Reading a nanobody's interface with a bacterial methyltransferase

The starting design is a nanobody that sits against several strands and the N-terminal loop of its target, a bacterial ubiquinone biosynthesis O-methyltransferase, or possibly one domain of it. All structures and outcomes here come from computed assessments of the interface, and none from experiment.

Target: MNFLNYKTIDYPDIIIDETPIAETFDIILAEQVWEHLKYPRRGAVNCLKMLNPGGYLMITTPFLVRRHPHPTDCTRWTDEGLKYFLEDAGFPLENISVGSWGNLGAVISNLTQWVEYDRSHNAVHPLTNDPLFPIAVWALAKKA

Starting nanobody: EVQLVESGGGLVQAGGSLRLSCVASGITDGLKAMAWYRQPPGNERDWVATIYMDTTIYADSVKGRFTVSRDNAKNTLYLQMNSLEPEDTATYYCWDILRRIWGQGTLVTVSS

Folding the sequences together gives this model.
Amino acid sequence: MNFLNYKTIDYPDIIIDETPIAETFDIILAEQVWEHLKYPRRGAVNCLKMLNPGGYLMITTPFLVRRHPHPTDCTRWTDEGLKYFLEDAGFPLENISVGSWGNLGAVISNLTQWVEYDRSHNAVHPLTNDPLFPIAVWALAKKA
Amino acid sequence: EVQLVESGGGLVQAGGSLRLSCVASGITDGLKAMAWYRQPPGNERDWVATIYMDTTIYADSVKGRFTVSRDNAKNTLYLQMNSLEPEDTATYYCWDILRRIWGQGTLVTVSS
Repeated sequence: MNFLNYKTIDYPDIIIDETPIAETFDIILAEQVWEHLKYPRRGAVNCLKMLNPGGYLMITTPFLVRRHPHPTDCTRWTDEGLKYFLEDAGFPLENISVGSWGNLGAVISNLTQWVEYDRSHNAVHPLTNDPLFPIAVWALAKKA
Repeated sequence: EVQLVESGGGLVQAGGSLRLSCVASGITDGLKAMAWYRQPPGNERDWVATIYMDTTIYADSVKGRFTVSRDNAKNTLYLQMNSLEPEDTATYYCWDILRRIWGQGTLVTVSS
């Protein structure tokens, strides 16, 4: 498959839960969009319509991080919750892969300040993943 | 500002292996969404693989032979190519999907 037709969704530049874009795409990527949507199910249905058959929706969205309105902060999912959310929107369950990223140290660090990765000072990057402590969850969902 | 530099290309016999690297500079928040593309001589650019967070997807022509991995501590994306065939001959490019930046490419030639 040639993935020549990408669409990146950037909130609030594109408010995907209101109106689908008339064009269709092979890949839709929506990083850190979904927690801001007032009507995320409408957004998922719109993304399904905007995909060519066999195309992919790629989502990353926060879970265990403090609220960050911009101007809204509405919904958080576990990775399991995101899977069933996408199935309910119309993606076949067998076509949905989910996962998470984070660990206890990363969760604690982000409670008090936004900890920036800094390679120049041997700064800690959260390289160890513990699925009990996700700061973010993601999904890859294929349209039939 | 942000630059991608591929390396590891070269001449290899059919059935051989190569490991390509794509080093990103000017990045402080890691490699989240990356892809490998290839352009065979005289042909259009073809998608090879995409890594998004901890998931990877591959073109059918390379499944089972190619593996993508990432080392965020080194800001490096890898493509391990095994069981190479002459049709894998191409210039290989890494692509940062979110930043929309291409690398310069590294040539892989597979001789029969």

Residues are numbered sequentially along each chain, without an antibody numbering scheme. In the binder's CDR2 loop, Tyr52 lies against the target's Leu29, Met58 and Ile59 and hydrogen bonds to Thr60. Binder Met53 and Asp54 rest on target Trp138, Thr55 on Leu140, and Ile57 on Tyr56. In CDR1, Lys32 forms a salt bridge with target Glu31, while in CDR3, Ile97 meets target Tyr6 and Leu98 meets Leu29. Framework residues Tyr37 and Trp47 hold the target's Phe3.

Every edit is made to the binder. Each round is built on and compared with the template, the best design so far.

Q: Round 1 changes tyrosine 52 to methionine in CDR2. How does it fare?

A: It ranks lower. The variant cannot be placed on the target with confidence, so its contacts are unknown. Methionine is hydrophobic but has neither the flat ring that lies on target Leu29, Met58 and Ile59 nor the hydroxyl to offer Thr60. Either loss could matter.

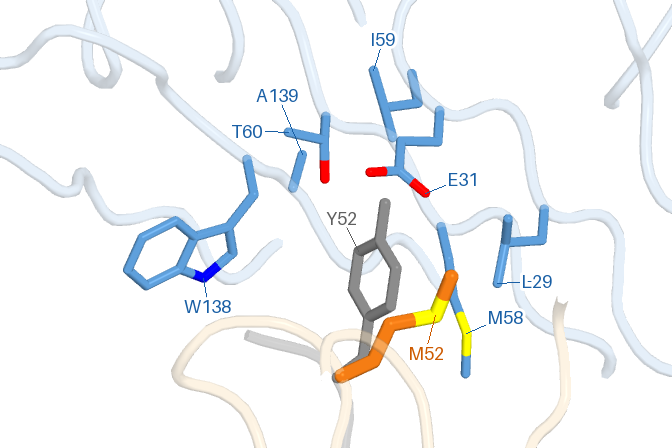
Tyrosine 52 to methionine, with the variant laid onto the template's pose near target Leu29, Met58, Ile59 and Thr60; close-ups show the old side chain gray, the new one orange and target residues blue. Only one of the repeated predictions is pictured each time, with dashes for its possible hydrogen bonds; the text follows the consensus of the predictions, so the two can differ.

Q: What follows in round 2 from changing aspartate 54 to lysine, also in CDR2?

A: The calculation disfavors it. Asp54 lies against target Trp138, and with lysine no reliable binding arrangement emerges. The edit both lengthens the side chain and reverses its charge, so either could be responsible.

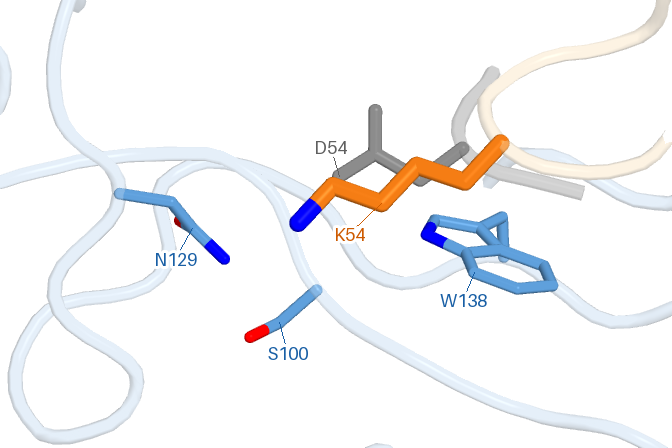
Aspartate 54 to lysine, with target Ser100, Asn129 and Trp138.

Q: Round 3 combines aspartate 54 to glycine with leucine 98 to tyrosine in CDR3. Where does the pair rank?

A: About level with the template, which stays. Gly54 only grazes target Trp138. Tyr98 keeps the contact with Leu29, reaches Arg119 and hydrogen bonds to Glu31. Elsewhere, binder Trp47 makes a backbone hydrogen bond with target Asn2, Thr50 bonds to Tyr6, and Thr55 meets Trp138. Gains and losses may cancel, though the pairing hides each edit's share.

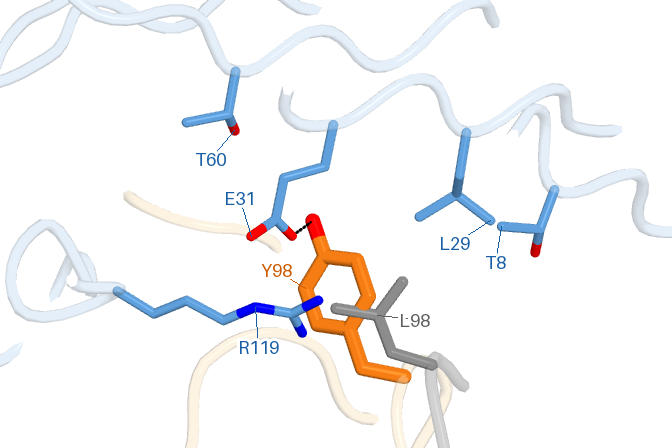
Leucine 98 to tyrosine, with target Leu29, Glu31 and Arg119.

Q: Round 4 changes tyrosine 52 to valine and aspartate 54 to tyrosine. What is the result?

A: The pair is expected to hurt, and its placement is uncertain. Valine is probably too short to cover Tyr52's patch around target Leu29 and Met58, while tyrosine adds bulk beside Trp138. Neither can be blamed alone.

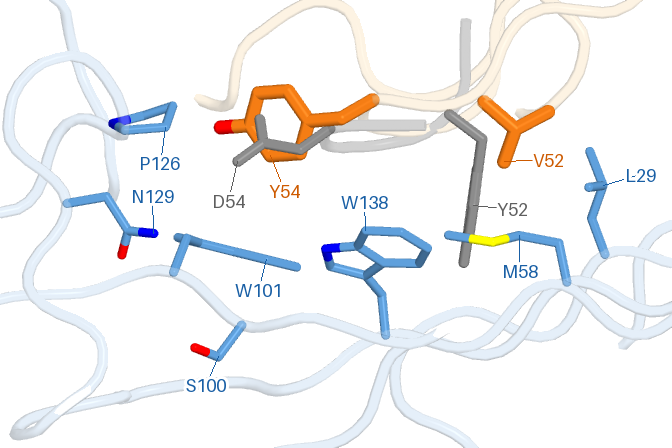
Tyrosine 52 to valine and aspartate 54 to tyrosine, with target Leu29, Met58, Trp101 and Trp138.

Q: How does threonine 55 to proline, in CDR2, compare in round 5?

A: It makes little difference and is not kept. Pro55 retains the contact with target Leu140 and adds Trp138, so a compact nonpolar residue seems to fit. Binder Trp47 gains a backbone bond to target Asn2, and Thr50 engages Tyr6 and Ile27, but Leu98 leaves Leu29.

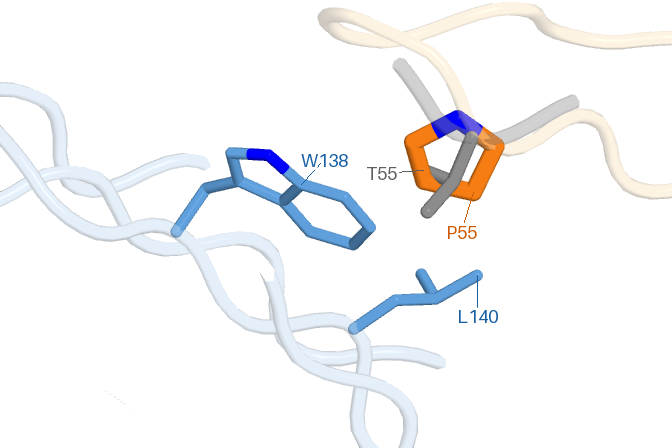
Threonine 55 to proline, with target Trp138 and Leu140.

Q: Round 6 tries tyrosine 52 to arginine together with leucine 98 to arginine. What happens?

A: The design ranks lower and has no dependable docking position. Both original residues lie against target Leu29. Bringing charged groups to that hydrophobic surface is plausibly costly, even with acidic Glu31 nearby, but the two effects are not separated.

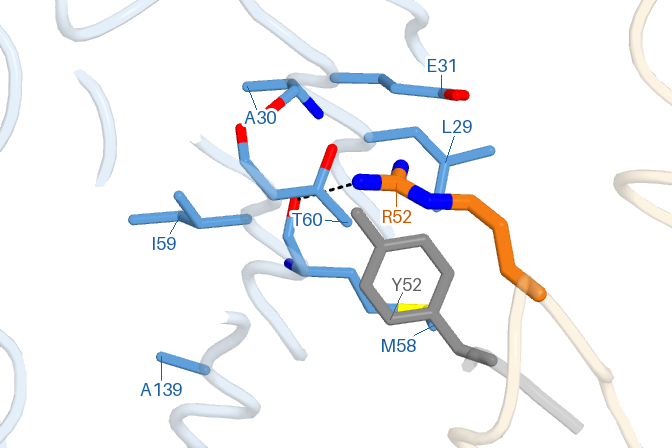
Tyrosine 52 to arginine, with target Leu29, Glu31, Met58 and Thr60.

Q: What does round 7 give, with lysine 32 to isoleucine in CDR1 and threonine 55 to leucine?

A: This combination is disfavored by the calculation, which finds no convincing complex. Isoleucine cannot make Lys32's salt bridge to target Glu31, and leucine may be too large for Thr55's place against Leu140. Either edit could account for the drop.

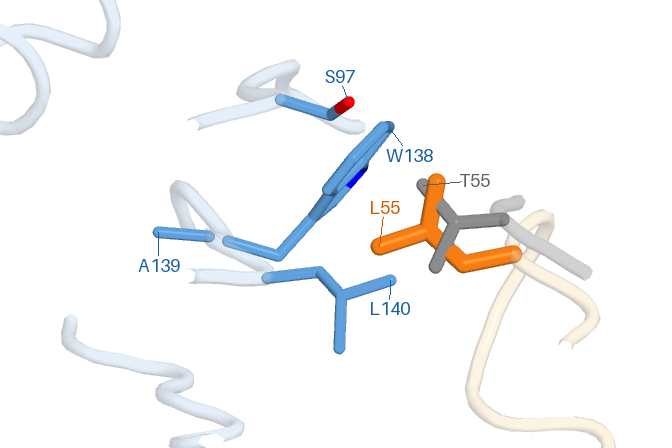
Threonine 55 to leucine, with target Ser97, Trp138 and Leu140.

Q: Round 8 changes arginine 100 to proline in CDR3. Does the ranking move?

A: Hardly at all, and the template stands. Arg100 only brushes target Thr8, and proline makes no lasting contact, while binder Thr55 picks up Trp138. Arginine apparently has little to lose in this arrangement.

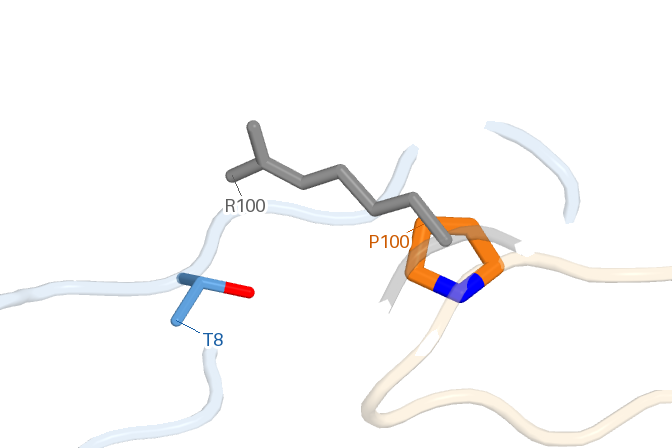
Arginine 100 to proline, with target Thr8.

Q: In round 9, what comes of alanine 33 to tryptophan in CDR1, paired with aspartate 54 to methionine?

A: It ranks below the template, and the modelled position is unreliable. Ala33 has no persistent target contact, but a large ring there could disturb the binder's own loops. Methionine also enlarges the residue beside target Trp138. The cause remains open.

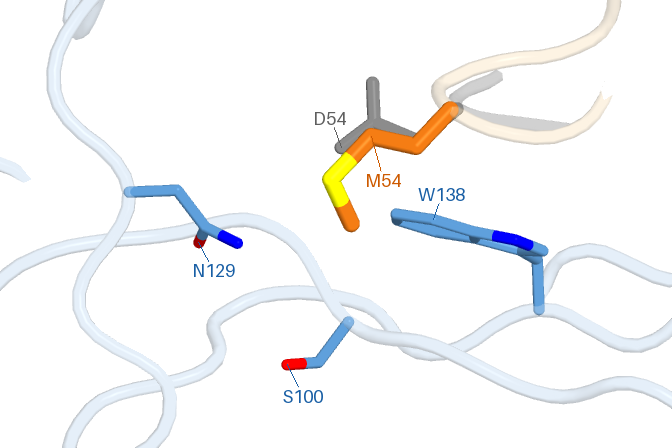
Aspartate 54 to methionine, with the variant laid onto the template's pose near target Ser100, Asn129 and Trp138.

Q: Round 10 tests leucine 98 to tyrosine alone. How does it do?

A: It ranks about the same and is not carried forward. Leucine's contact with target Leu29 disappears, the binder shifts, and Tyr98 only skims Glu31. The hydrogen bond seen in round 3 is therefore not a dependable feature of tyrosine here.

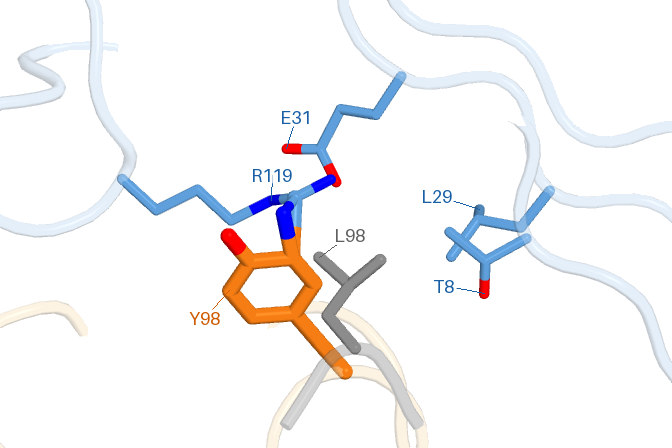
Leucine 98 to tyrosine, with target Thr8, Leu29, Glu31 and Arg119.

Q: Round 11 changes methionine 53 to arginine and aspartate 54 to isoleucine, both in CDR2. What is predicted?

A: These edits are expected to hurt. Both original residues rest on target Trp138, and the variant settles into no trustworthy position. Arginine adds charge and isoleucine adds branched bulk, either of which might spoil the fit against the ring.

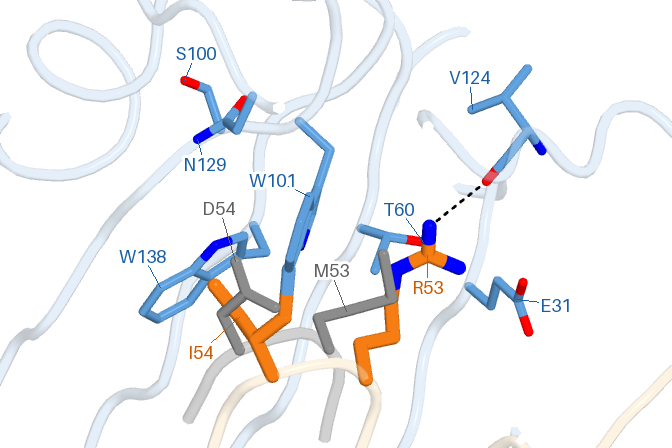
Methionine 53 to arginine and aspartate 54 to isoleucine, with target Glu31, Thr60, Trp101 and Trp138.

Q: What is the effect of methionine 53 to alanine in round 12?

A: It ranks lower, with no secure placement on the target. Alanine removes most of the side chain that lies on target Trp138. Since this is the only edit, it suggests that methionine's long, uncharged side chain supports the interface.

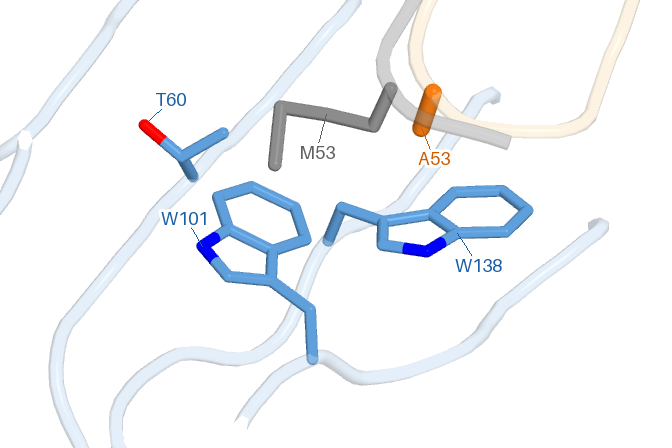
Methionine 53 to alanine, with target Thr60, Trp101 and Trp138.

Q: Round 13 changes leucine 98 to histidine. Where does that leave the design?

A: It ranks far higher and becomes the template. Where leucine lay on target Leu29, His98 sits against Glu31 and hydrogen bonds to it. Binder Tyr52 also bonds to Glu31 and gains Leu140 while leaving Leu29, and Lys32 loses its salt bridge.

The likely benefit is this new set of partners for the target's carboxylate. Histidine's compact ring may place a hydrogen bond donor where leucine has none and the longer tyrosine does so inconsistently.

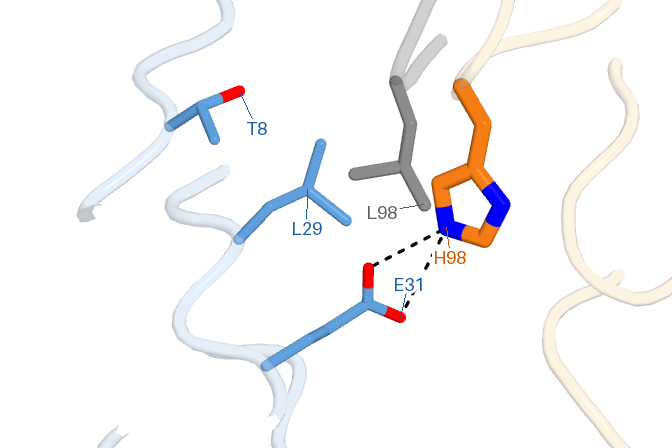
Leucine 98 to histidine, with target Thr8, Leu29 and Glu31.

Q: With His98 in place, round 14 changes isoleucine 57 to tryptophan in CDR2. How does it compare?

A: The calculation disfavors it. Ile57 lies on target Tyr56, whereas Trp57 meets Met58, Trp138 and Leu140, and the binder moves. Binder Trp47 gains target Ile27, Met58 and Leu140, but Tyr52 loses Met58 and Leu140, and Met53 loses Trp138. The large ring seems to displace residues that already suit this surface.

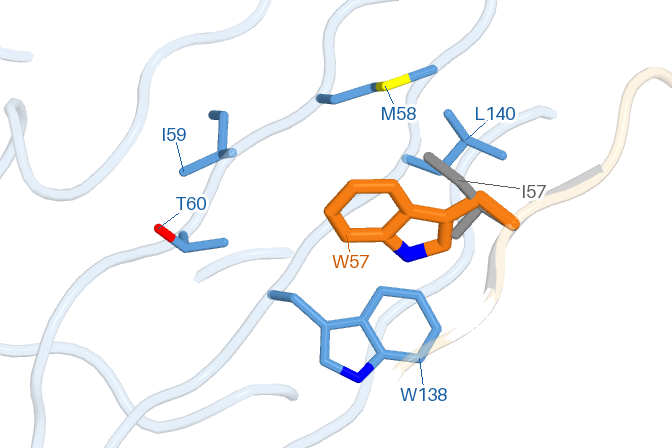
Isoleucine 57 to tryptophan, with the old binder laid onto the new pose near target Met58, Trp138 and Leu140.

Q: What does alanine 59 to isoleucine, in CDR2, do in round 15?

A: It ranks lower. Neither residue keeps a steady hold on the target, so the contacts do not explain the result.

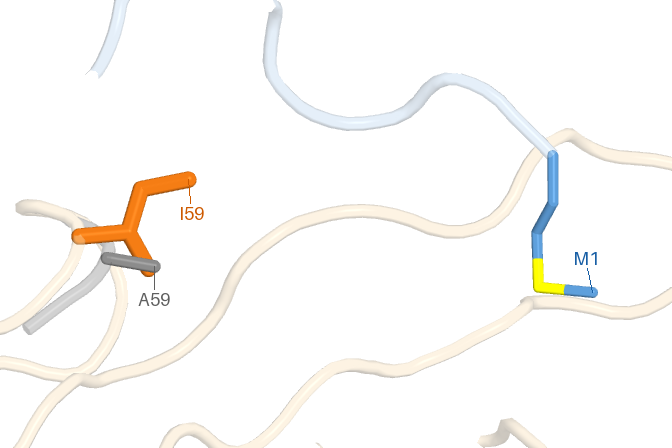
Alanine 59 to isoleucine, with target Met1.

Q: Round 16 pairs glycine 30 to aspartate in CDR1 with isoleucine 97 to leucine in CDR3. What is the outcome?

A: The pair is favored by the calculation, and both edits enter the template. Gly30 has no regular partner, whereas Asp30 forms a salt bridge with target Arg119. Leu97 keeps isoleucine's contact with Tyr6, trades Leu29 for Met58, and adds a backbone hydrogen bond to Tyr6. Binder Tyr37 regains its bond to the target's Phe3 backbone, and Trp47 rests on Asn2 and Phe3. Charge pairing and leucine's different branching could each contribute, but neither is tested alone.

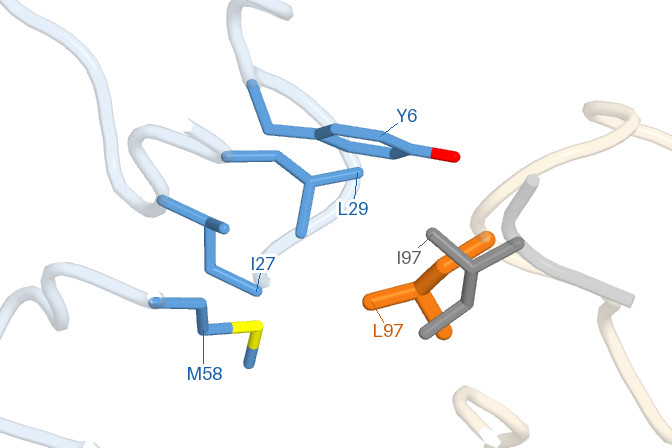
Isoleucine 97 to leucine, with target Tyr6, Ile27, Leu29 and Met58.

Q: How does round 17 turn out, with tyrosine 52 to alanine and isoleucine 57 to threonine?

A: It ranks far lower, and no credible complex is predicted. In the template, Tyr52 lies on target Leu29, Glu31 and Met58 and hydrogen bonds to Glu31, a reach that alanine cannot match. Threonine also offers less hydrophobic surface to target Tyr56. Round 1 makes the tyrosine a likely cause, although both edits may matter.

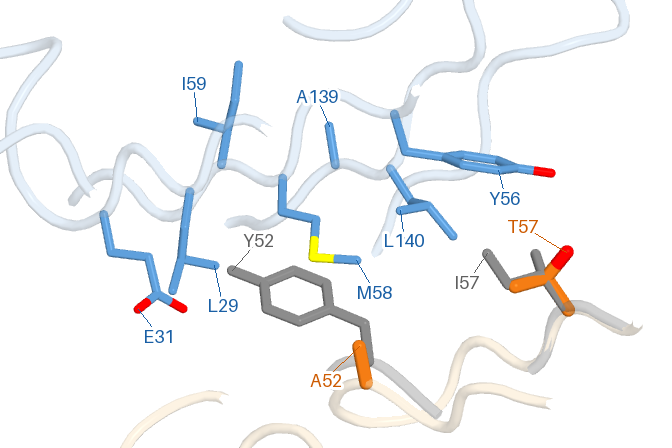
Tyrosine 52 to alanine and isoleucine 57 to threonine, with the variant laid onto the template's pose near target Leu29, Glu31, Tyr56 and Met58.

Q: Round 18 changes threonine 55 to alanine. What is expected?

A: The edit is expected to help, and it joins the template. Thr55 touches target Ser97, Trp138 and Leu140, and alanine keeps the two hydrophobic partners. Binder Tyr37 moves onto target Asn2 and loses its bond to Phe3, while the Asp30 salt bridge to Arg119 disappears. A small nonpolar side chain may seat more easily here, which is compatible with proline being tolerated and with the lower rank of the leucine-containing pair.

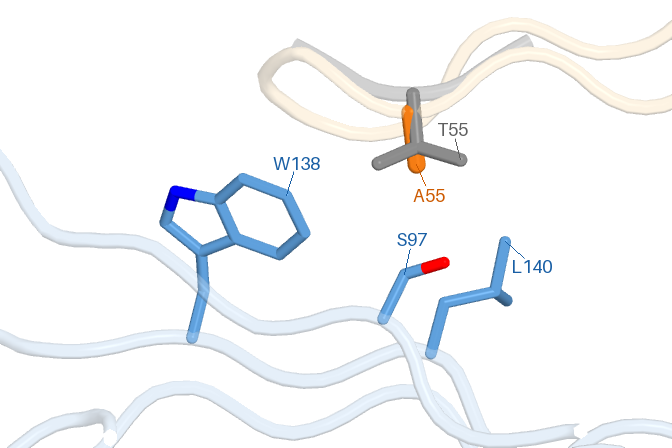
Threonine 55 to alanine, with target Ser97, Trp138 and Leu140.

This design is the best overall. It carries Asp30, Ala55, Leu97 and His98, ranks far higher than the start, and has a confidently predicted interface.

Final nanobody: EVQLVESGGGLVQAGGSLRLSCVASGITDDLKAMAWYRQPPGNERDWVATIYMDATIYADSVKGRFTVSRDNAKNTLYLQMNSLEPEDTATYYCWDLHRRIWGQGTLVTVSS

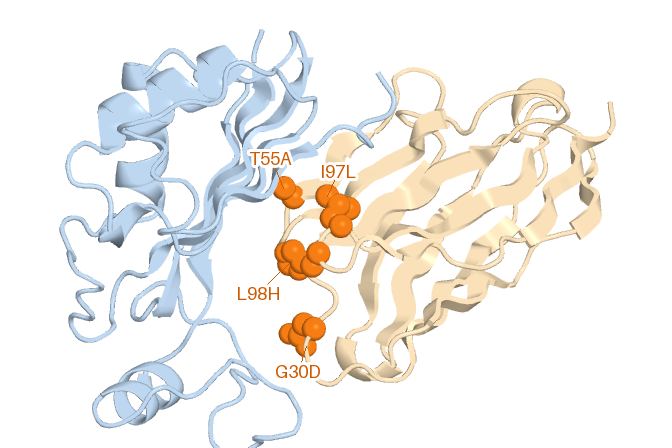
The whole final complex, with the target pale blue, the binder pale orange and the side chains that differ from the start as orange spheres.

The predictions favor a binder that gives target Glu31 well-placed hydrogen bonding partners. Histidine at 98 brings the clearest single gain, alongside tyrosine at 52, whose ring also covers target Leu29 and Met58. Around target Trp138 and Leu140, they favor the long methionine at 53, the short aspartate at 54 and a small alanine at 55, with isoleucine at 57 against target Tyr56.

Leucine at 97 and aspartate at 30 are favored as a pair. In the final model, Leu97 joins binder Trp95 and Arg100 around target Tyr6, and Asp30 hydrogen bonds to target Tyr117. Target Arg119 is held instead by binder Asn75 and the Thr28 backbone. Aromatic framework residues Tyr37, Trp47 and Trp102 cover the target's loop from Asn2 to Leu4.

The calculations argue against replacing binder Tyr52, trimming Met53, or putting lysine at 54, tryptophan at 57 or isoleucine at 59. Other large residues at 54 and 55 are suspect, though tested only in pairs. On this target, the predictions favor side chains sized to their sites, and added contacts alone do not ensure a higher rank.